The target is the pEK499-p136 HEPN domain-containing protein from an unclassified Bradyrhizobium, or possibly one domain of it: MTDYAVTVRHFAQRTRKNLEKIEELSKLKPNEYFEVTQLIISAIGLLMFPQQEFFDDIPKKSLAELKKDGWPIPSFEHGQERTQNLRDLVKNMRNSFAHFNIDFASDKGAIKGVYLWNRSRETEPPNWVCYLSISDLREIFGKFARLIEKKSQGCYSEIVINQVRSEIRRALRG

The starting design is a 74-residue minibinder: SLSDEDIEELKKLLPELEEELEKGGPDFYSILIKAFITYVRLANAEKDPEKRLAIFFKGLDVAQEKLIKYNESQ

Predicted starting complex, target first:
């Protein structure tokens, strides 16, 4: 297993643990902005950090298959035809984050979800727009993190070495 | 793929975003998200795998630390 693959697996594991910790902290001191922001940070890390070759391995499960498997399906205002499967969904979400195309959806001062969108050019209206509730976000990225963990399982001796290296880097940043 | 000009623009943007984070105003959460996206884009532009990893984990640590600290102060 390459250093890159071990790093992606390590990040996916930490992201899943962070999501669990966010849920615990939210029970002690409810803060919708804290929970949503950490969830978005985790999503950005899962979607944007892995290299293209990893995304070429994402299953092309249809949205119908995903729904059958318990995945929430985003609400599409535009461009559902551009999202045939999980790989399309991940690609479009990744592009939205890369361009800062994220809007919080609020109702009576509470964050209910996020809008993500894309456009082909800055001068054109968005051609892909979806809405994800906070619950949808948590469930989608929790499942995606587990998918990454399963795909990254491999040689543990190399994993241990890279994990130690990662912890040293973390300590040096301090 | 980012051009060299795009990379330099992101390198200039990041300290501006971090300065705004220290102010802790009403835009803190959206600025924090932008800062982390910027860290990830800079990490992915790095050719050296070790430097790419260092930039990514620095971005993650900064974002999580600042988020927790800001919310504890509210």
């Amino acid at each position: 297993m390459t250093d890159y693959a071990v790093t992606v697996r390590h990040f996916a594991q930490r992201t899943r643990k962070n999501l669990e910790k966010i849920e615990e902290l939210s029970k002690l001191k409810p803060n919708e902005y804290f929970e949503v922001t950490q969830l978005i940070i985790s999503a950005i890390g899962l979607l944007m950090f892995p290299q293209q070759e990893f995304f070429d391995d994402i299953p092309k499960k249809s949205l119908a298959e995903l729904k059958k498997d318990g995945w929430p399906i985003p609400s599409f205002e535009h461009g559902q035809e551009r999202t045939q499967n999980l790989r399309d969904l991940v690609k479009n979400m990744r592009n939205s984050f890369a361009h800062f195309n994220i809007d919080f959806a609020s109702d009576k001062g509470a964050i209910k979800g996020v809008y993500l969108w894309n456009r082909s050019r800055e001068t054109e209206p968005p051609n892909w727009v979806c809405y994800l509730s906070i619950s949808d976000l948590r469930e989608i990225f929790g499942k995606f993190a587990r998918l990454i963990e399963k795909k990254s399982q491999g040689c543990y001796s190399e994993i241990v070495i890279n994990q130690v290296r990662s912890e040293i880097r973390r300590a040096l940043r301090g | 793929s980012l051009s060299d000009e795009d990379i330099e623009e992101l390198k200039k943007l990041l300290p501006e975003l971090e300065e705004e984070l220290e102010k802790g105003g009403p835009d803190f959460y959206s600025i924090l998200i932008k800062a982390f996206i910027t860290y990830v884009r800079l990490a992915n532009a790095e050719k050296d795998p070790e430097k790419r990893l260092a930039i990514f984990f620095k971005g993650l640590d900064v974002a999580q630390e600042k988020l927790i600290k800001y919310n504890e102060s509210q």

The site is largely helical and hydrophobic. Target F34, T37, Q38, I41, I44, G45 and M48 run along it, with Y4, T7, F11 and F49 to one side and F97, A98, F100 and F104 to the other. The binder meets this surface mainly with its second and third helices.

All structures and changes in binding described here come from computation, not measurement. Each step makes substitutions in the best design so far, called the parent, and is compared with it.

## Step 1: T38K+F57Y

In the binder's second helix, T38 only grazes target F100. In the third, F57 rests against target H10 and R14. The calculation strongly disfavors T38K+F57Y, and the starting design remains the parent.

The variant cannot be placed reliably on the target, leaving no contacts to interpret. A charge beside an aromatic ring or an extra hydroxyl in the interface could be costly, but this pair cannot separate the two.

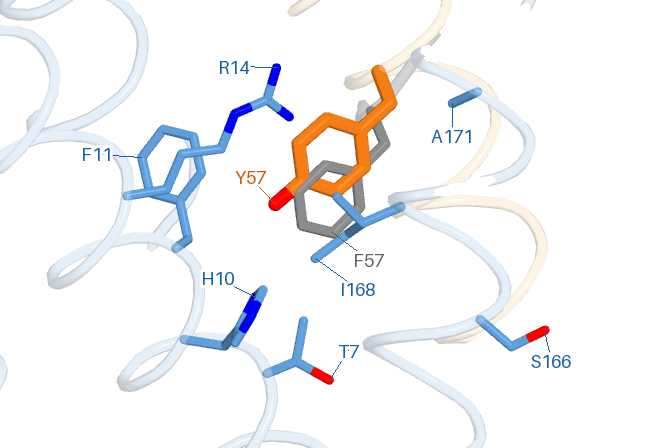
F57Y near target H10, F11 and R14, with the old side chain in gray, the new one in orange and target residues in blue. Each close-up shows one of several predicted models, with close polar atoms joined by dashes; the discussion ignores those that don't recur across predictions.

## Step 2: L60W

Binder L60, in the third helix, makes only marginal contact with target I41. L60W is favored by the calculation and becomes the parent.

The tryptophan lies against target F11, I41, S42 and L172. Its broad indole ring probably fills space that leucine left open, burying more hydrophobic surface. Other contacts rearrange: binder R41 gains target A98, and binder F57 trades target R14 for T7.

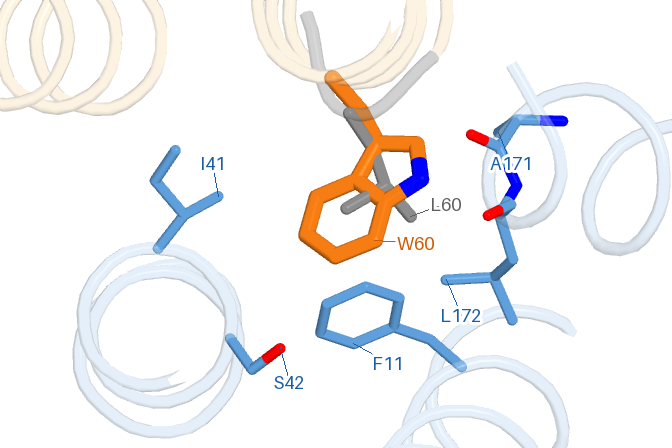
L60W among target F11, I41, S42 and L172.

## Step 3: T38I+L67V

Binder T38 sits at the edge of target F100, while L67, late in the third helix, is seated on target F34, T37 and Q38. T38I+L67V is heavily disfavored and is dropped.

The isoleucine finds no consistent partner, and the shorter valine keeps target F34 and T37 but loses Q38. Valine may fit this patch poorly, though either substitution could contribute.

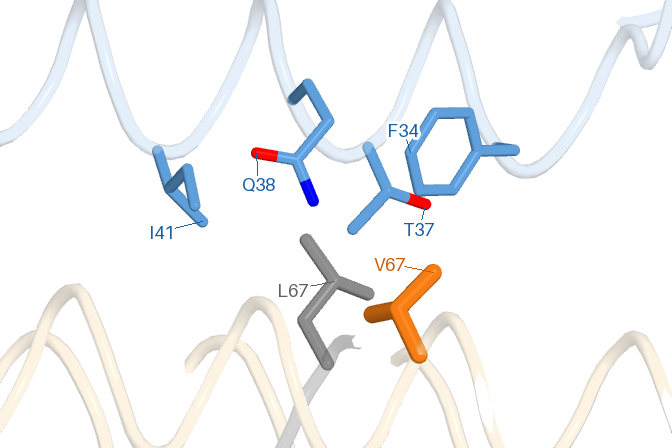
L67V beside target F34, T37 and Q38.

## Step 4: R41Y+L67F

Binder R41, in the second helix, leans on target M48 and A98 and hydrogen-bonds to the A98 backbone. Binder L67 covers target F34, T37 and Q38. The calculation disfavors R41Y+L67F by a wide margin, so the parent stays.

No trustworthy binding arrangement emerges. Tyrosine may be unable to reproduce arginine's backbone bond, and phenylalanine may crowd its neighbors, but neither idea is tested alone here.

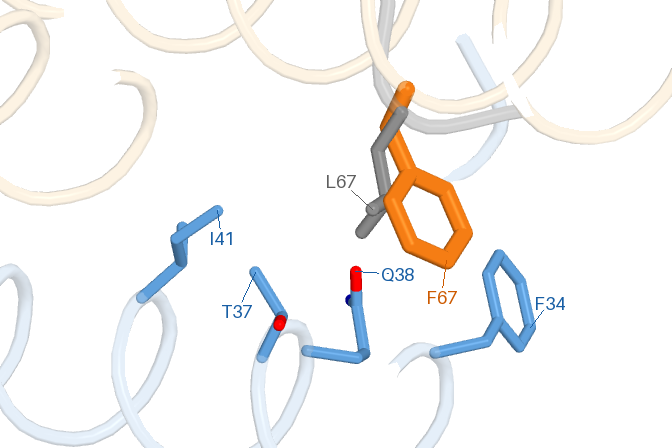
L67F laid onto the parent's pose, near target F34, T37 and Q38.

## Step 5: L67I

This step changes only binder L67, the residue against target F34, T37 and Q38, to its isomer. L67I is strongly disfavored and is not kept.

Like valine, isoleucine touches target F34 and T37 but misses Q38. Since size and hydrophobicity hardly change, shape is the likely issue: isoleucine branches next to the backbone, which redistributes its bulk and suits a helix less well.

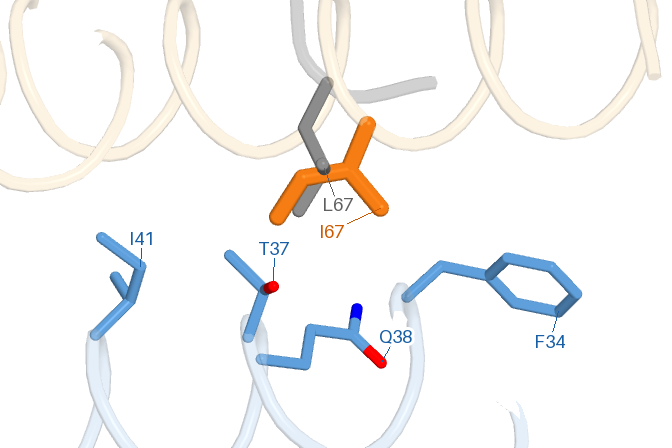
L67I against target F34, T37 and Q38.

## Step 6: F56Y

From the third helix, binder F56 nestles among target F11, G45 and F49. The calculation disfavors F56Y, leaving the parent in place.

Tyrosine keeps the same partners, but elsewhere binder F36 loses target G45 and binder R41 loses its bond to the target A98 backbone. The added hydroxyl probably sits poorly in these nonpolar surroundings, where shedding water brings little in return.

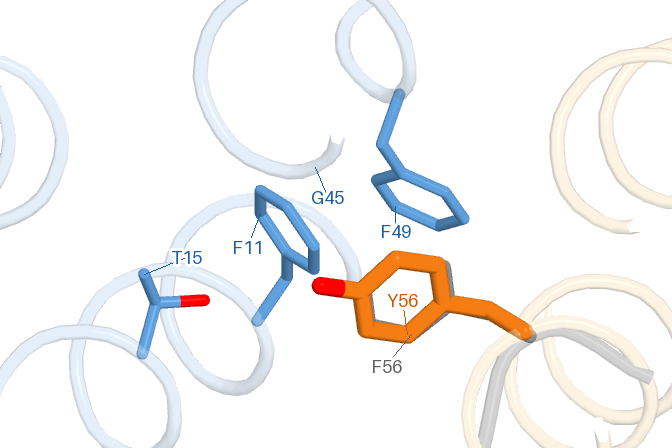
F56Y near target F11, G45 and F49, with the parent laid onto the new pose.

## Step 7: I37P+D61E

Binder I37, midway along the second helix, contacts target I44, M48, F97, A98 and F100. In the third helix, D61 touches target A171. I37P+D61E is sharply disfavored and is set aside.

The binder shifts on the target. Proline retains only target I44 and F100, while the glutamate forms a salt bridge with target R14. Proline lacks the amide hydrogen that a helix needs, making it the likelier culprit, although it is not isolated.

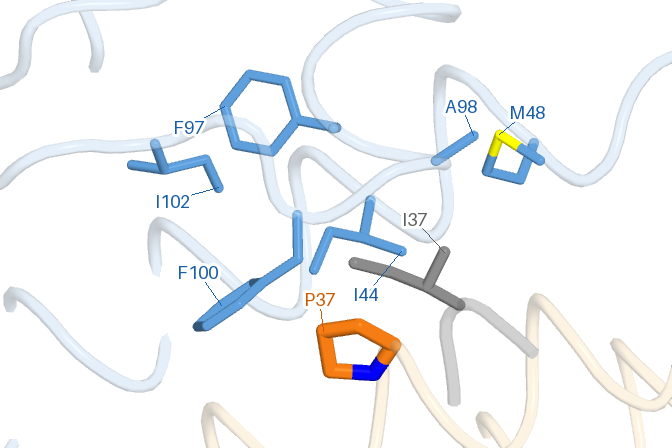
I37P beside target I44, M48, F97, A98 and F100.

## Step 8: L13E+F36R

Binder L13 reaches from the first helix to target F100, and F36, in the second, lies over target I41, I44 and G45. The calculation comes out strongly against L13E+F36R, and the parent stands.

The binder settles in a different position. Glutamate has no stable contact with the target, while arginine touches target I41 and I44 and hydrogen-bonds to the I41 backbone. That bond probably cannot repay the cost of putting charges where two hydrophobic residues were.

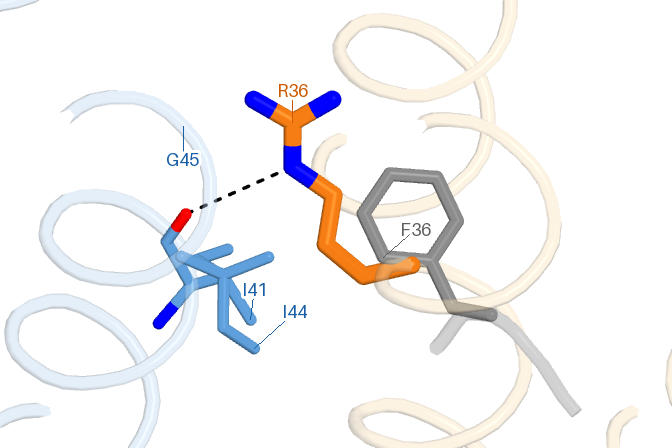
F36R over target I41, I44 and G45.

## Step 9: R52K

Near the start of the third helix, binder R52 rests on target Q51. R52K is disfavored by the calculation and goes no further.

Lysine merely brushes target F49 and Q51. The positive charge is preserved, so arginine's longer reach and flat guanidinium group may be what suits this edge of the site.

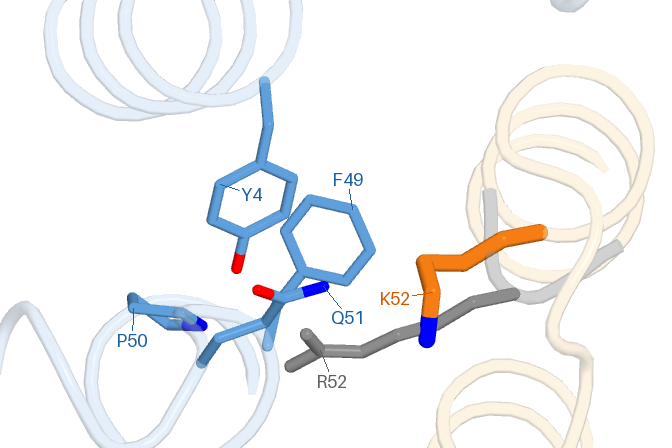
R52K near target Y4, F49 and Q51.

## Step 10: T38V+L53S

Binder T38 makes glancing contact with target F100, and L53, in the third helix, sits against target T7 and F49. The calculation favors T38V+L53S, and both substitutions enter the parent.

Valine now packs against target F100. Serine only skims target Y4, T7 and F49, while binder F57 gains contact with F49. Replacing threonine's hydroxyl with a methyl plausibly suits the aromatic neighbor, and a smaller residue at 53 may make room for F57. Neither can be credited alone.

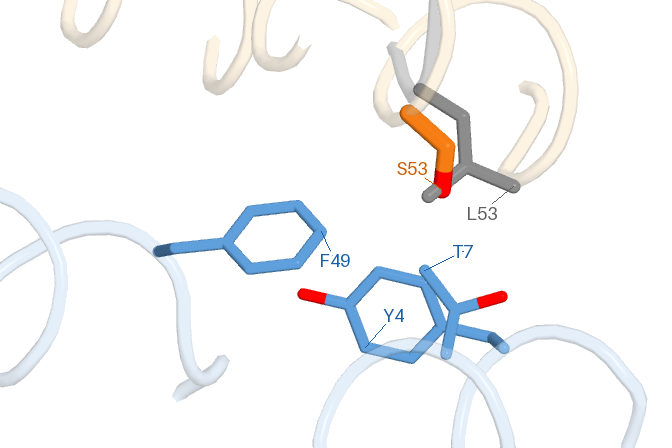
L53S beside target Y4, T7 and F49.

## Step 11: F57W+N71I

Binder F57 now contacts target T7, F11 and F49, and N71, near the end of the third helix, touches target F34. F57W+N71I is disfavored, so the parent is unchanged.

Tryptophan keeps target F11 and picks up V160, but gives up T7 and F49. Isoleucine stays on target F34. The larger ring may not fit where phenylalanine does, although losing the polar asparagine could also matter.

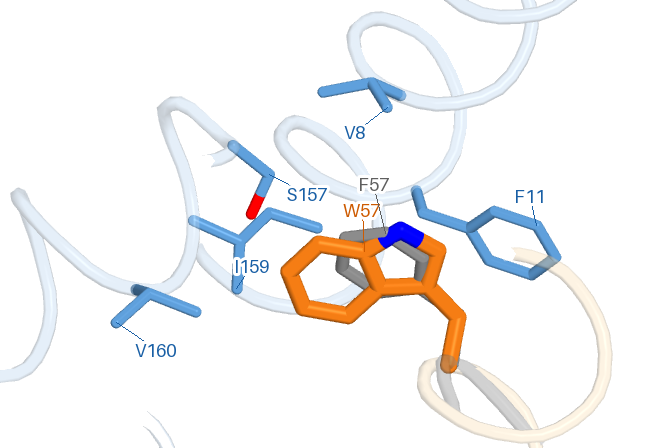
F57W near target F11 and V160, with the parent laid onto the new pose.

## Step 12: V40F

Binder V40, in the second helix, rests on target M48. V40F is strongly disfavored by the calculation and is discarded.

Phenylalanine touches target F11, I44, G45, M48 and F49, so the contacts alone do not explain the result. Binder F36 and F56 already occupy much of that surface, and another ring may crowd them. Touching more residues need not mean fitting better.

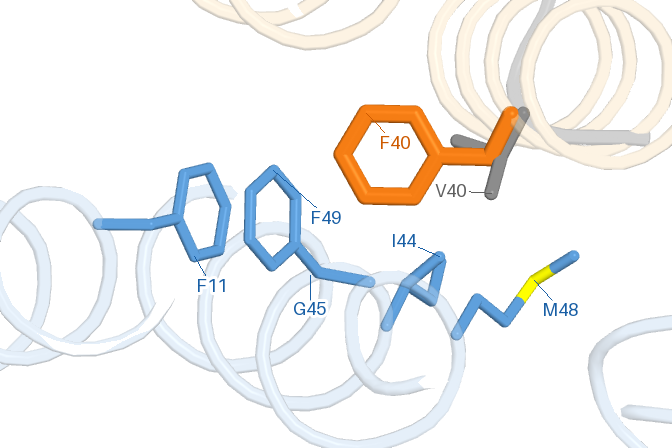
V40F among target F11, I44, G45, M48 and F49.

## Step 13: L67F

Binder L67 still lies on target F34, T37 and Q38, and this time phenylalanine replaces it with no accompanying substitution. The calculation heavily disfavors L67F, and leucine stays.

The ring keeps all of those partners, while binder N71 loses target F34 and binder I33 loses target T37. Reaching target Q38 is evidently not enough. Together with the isoleucine result, this suggests a patch that fits leucine's particular shape.

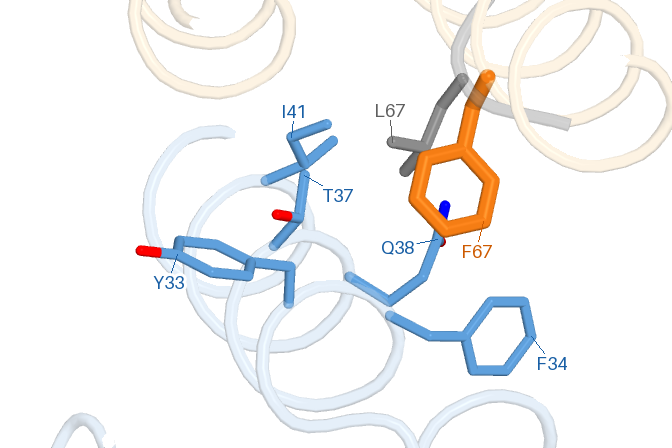
L67F against target F34, T37 and Q38.

## Step 14: R52K+F56Y

In the current parent, binder R52 contacts target Y4 and Q51, and F56 contacts target F11, G45 and F49. Combined as R52K+F56Y, the substitutions are strongly disfavored and are not adopted.

Both new side chains rest only on target F49, and binder N44 loses its hydrogen bond to target Q51. Each substitution was disfavored alone in an earlier parent, so their costs probably accumulate.

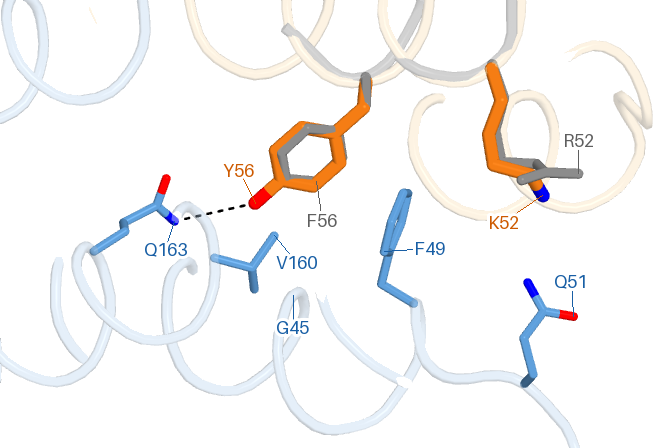
R52K+F56Y near target G45, F49 and Q51, with the parent laid onto the new pose.

## Step 15: F36I+Q64L

Binder F36 covers target I41 and I44, and Q64, in the third helix, hydrogen-bonds to target Q38. The calculation disfavors F36I+Q64L by a large margin, and the parent is retained.

The prediction gives no dependable placement for this variant. Isoleucine offers less surface than phenylalanine, and leucine cannot make glutamine's hydrogen bond, so either loss could be responsible.

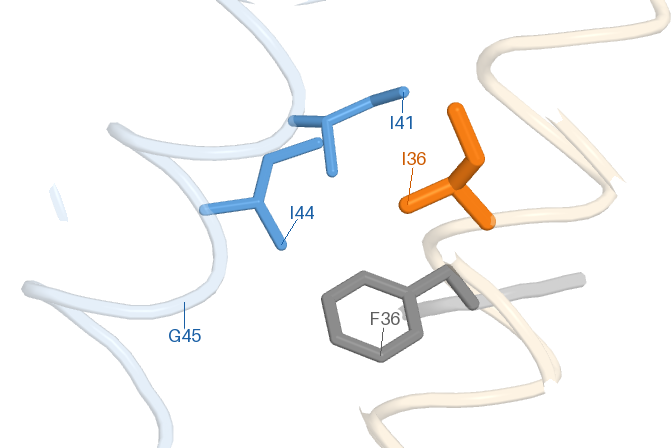
F36I near target I41, I44 and G45.

## Step 16: L21F+K34R

Binder L21, in the first helix, has no regular partner on the target, while K34, in the second, lies along target F100. The calculation is essentially indifferent to L21F+K34R, and the parent stays.

Phenylalanine likewise makes no lasting contact with the target, and arginine keeps target F100. Both lysine and arginine can lay a long aliphatic stem against a ring, which may explain the tolerance.

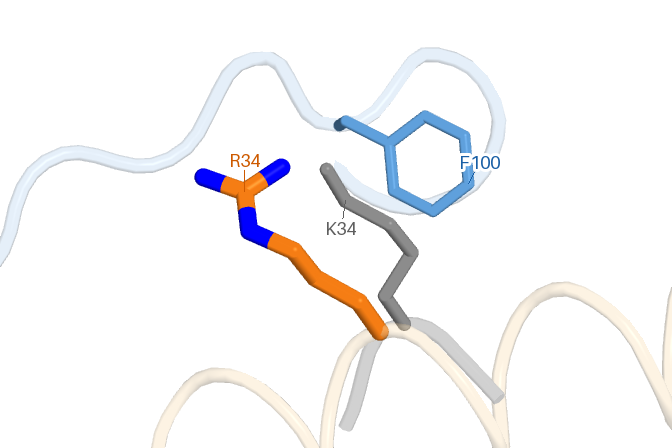
K34R alongside target F100.

## Step 17: I68T

Binder I68, late in the third helix, packs against target F34. I68T is favored by the calculation and is carried forward.

Threonine only grazes target F34. Binder L32 also loses target I41, and binder N44 and R52 lose target Q51, so the contacts do not account for the improvement. A smaller, polar residue may simply suit the rim of the interface.

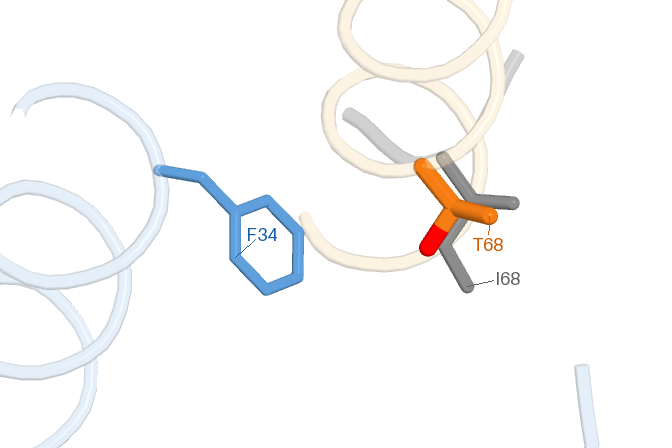
I68T beside target F34.

## The resulting design

The best design overall carries T38V+L53S+L60W+I68T: SLSDEDIEELKKLLPELEEELEKGGPDFYSILIKAFIVYVRLANAEKDPEKRSAIFFKGWDVAQEKLTKYNESQ

It is strongly favored over the starting design, and its interface is predicted with confidence.

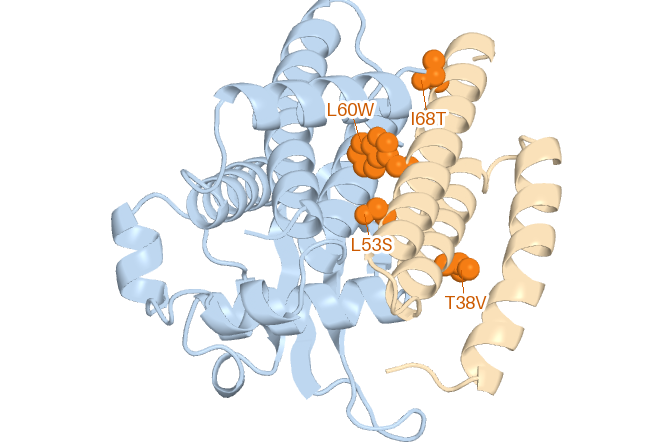
The whole final complex, with the target in pale blue, the binder in pale orange and the side chains that differ from the start as orange spheres.

## What this target wants

The predictions favor a closely fitted hydrophobic center. On the binder's third helix, that means tryptophan at 60 against target F11, I41 and S42, phenylalanine at 56 against target F11, G45 and F49, and leucine at 67 against target F34, T37 and Q38. On the second helix, a compact valine at 40 suits target M48. Binder F36, I37 and F57 complete the center, though their replacements were tested only in pairs.

Polar contacts border it: binder R41 and N44 bond to the target backbone at A98 and M48, and binder Q64 and N71 bond to target Q38 and N31. At the binder's edges, the predictions favor arginine over lysine at 52, threonine at 68, and valine at 38 together with serine at 53.

They argue against a hydroxyl on the ring at 56, a bulky ring at 40, and β-branched or aromatic replacements at 67. With less certainty, they also discourage charge at 36 and proline at 37. Extra bulk is favored where there seems to be room for it, as at 60, while elsewhere shape appears to matter more.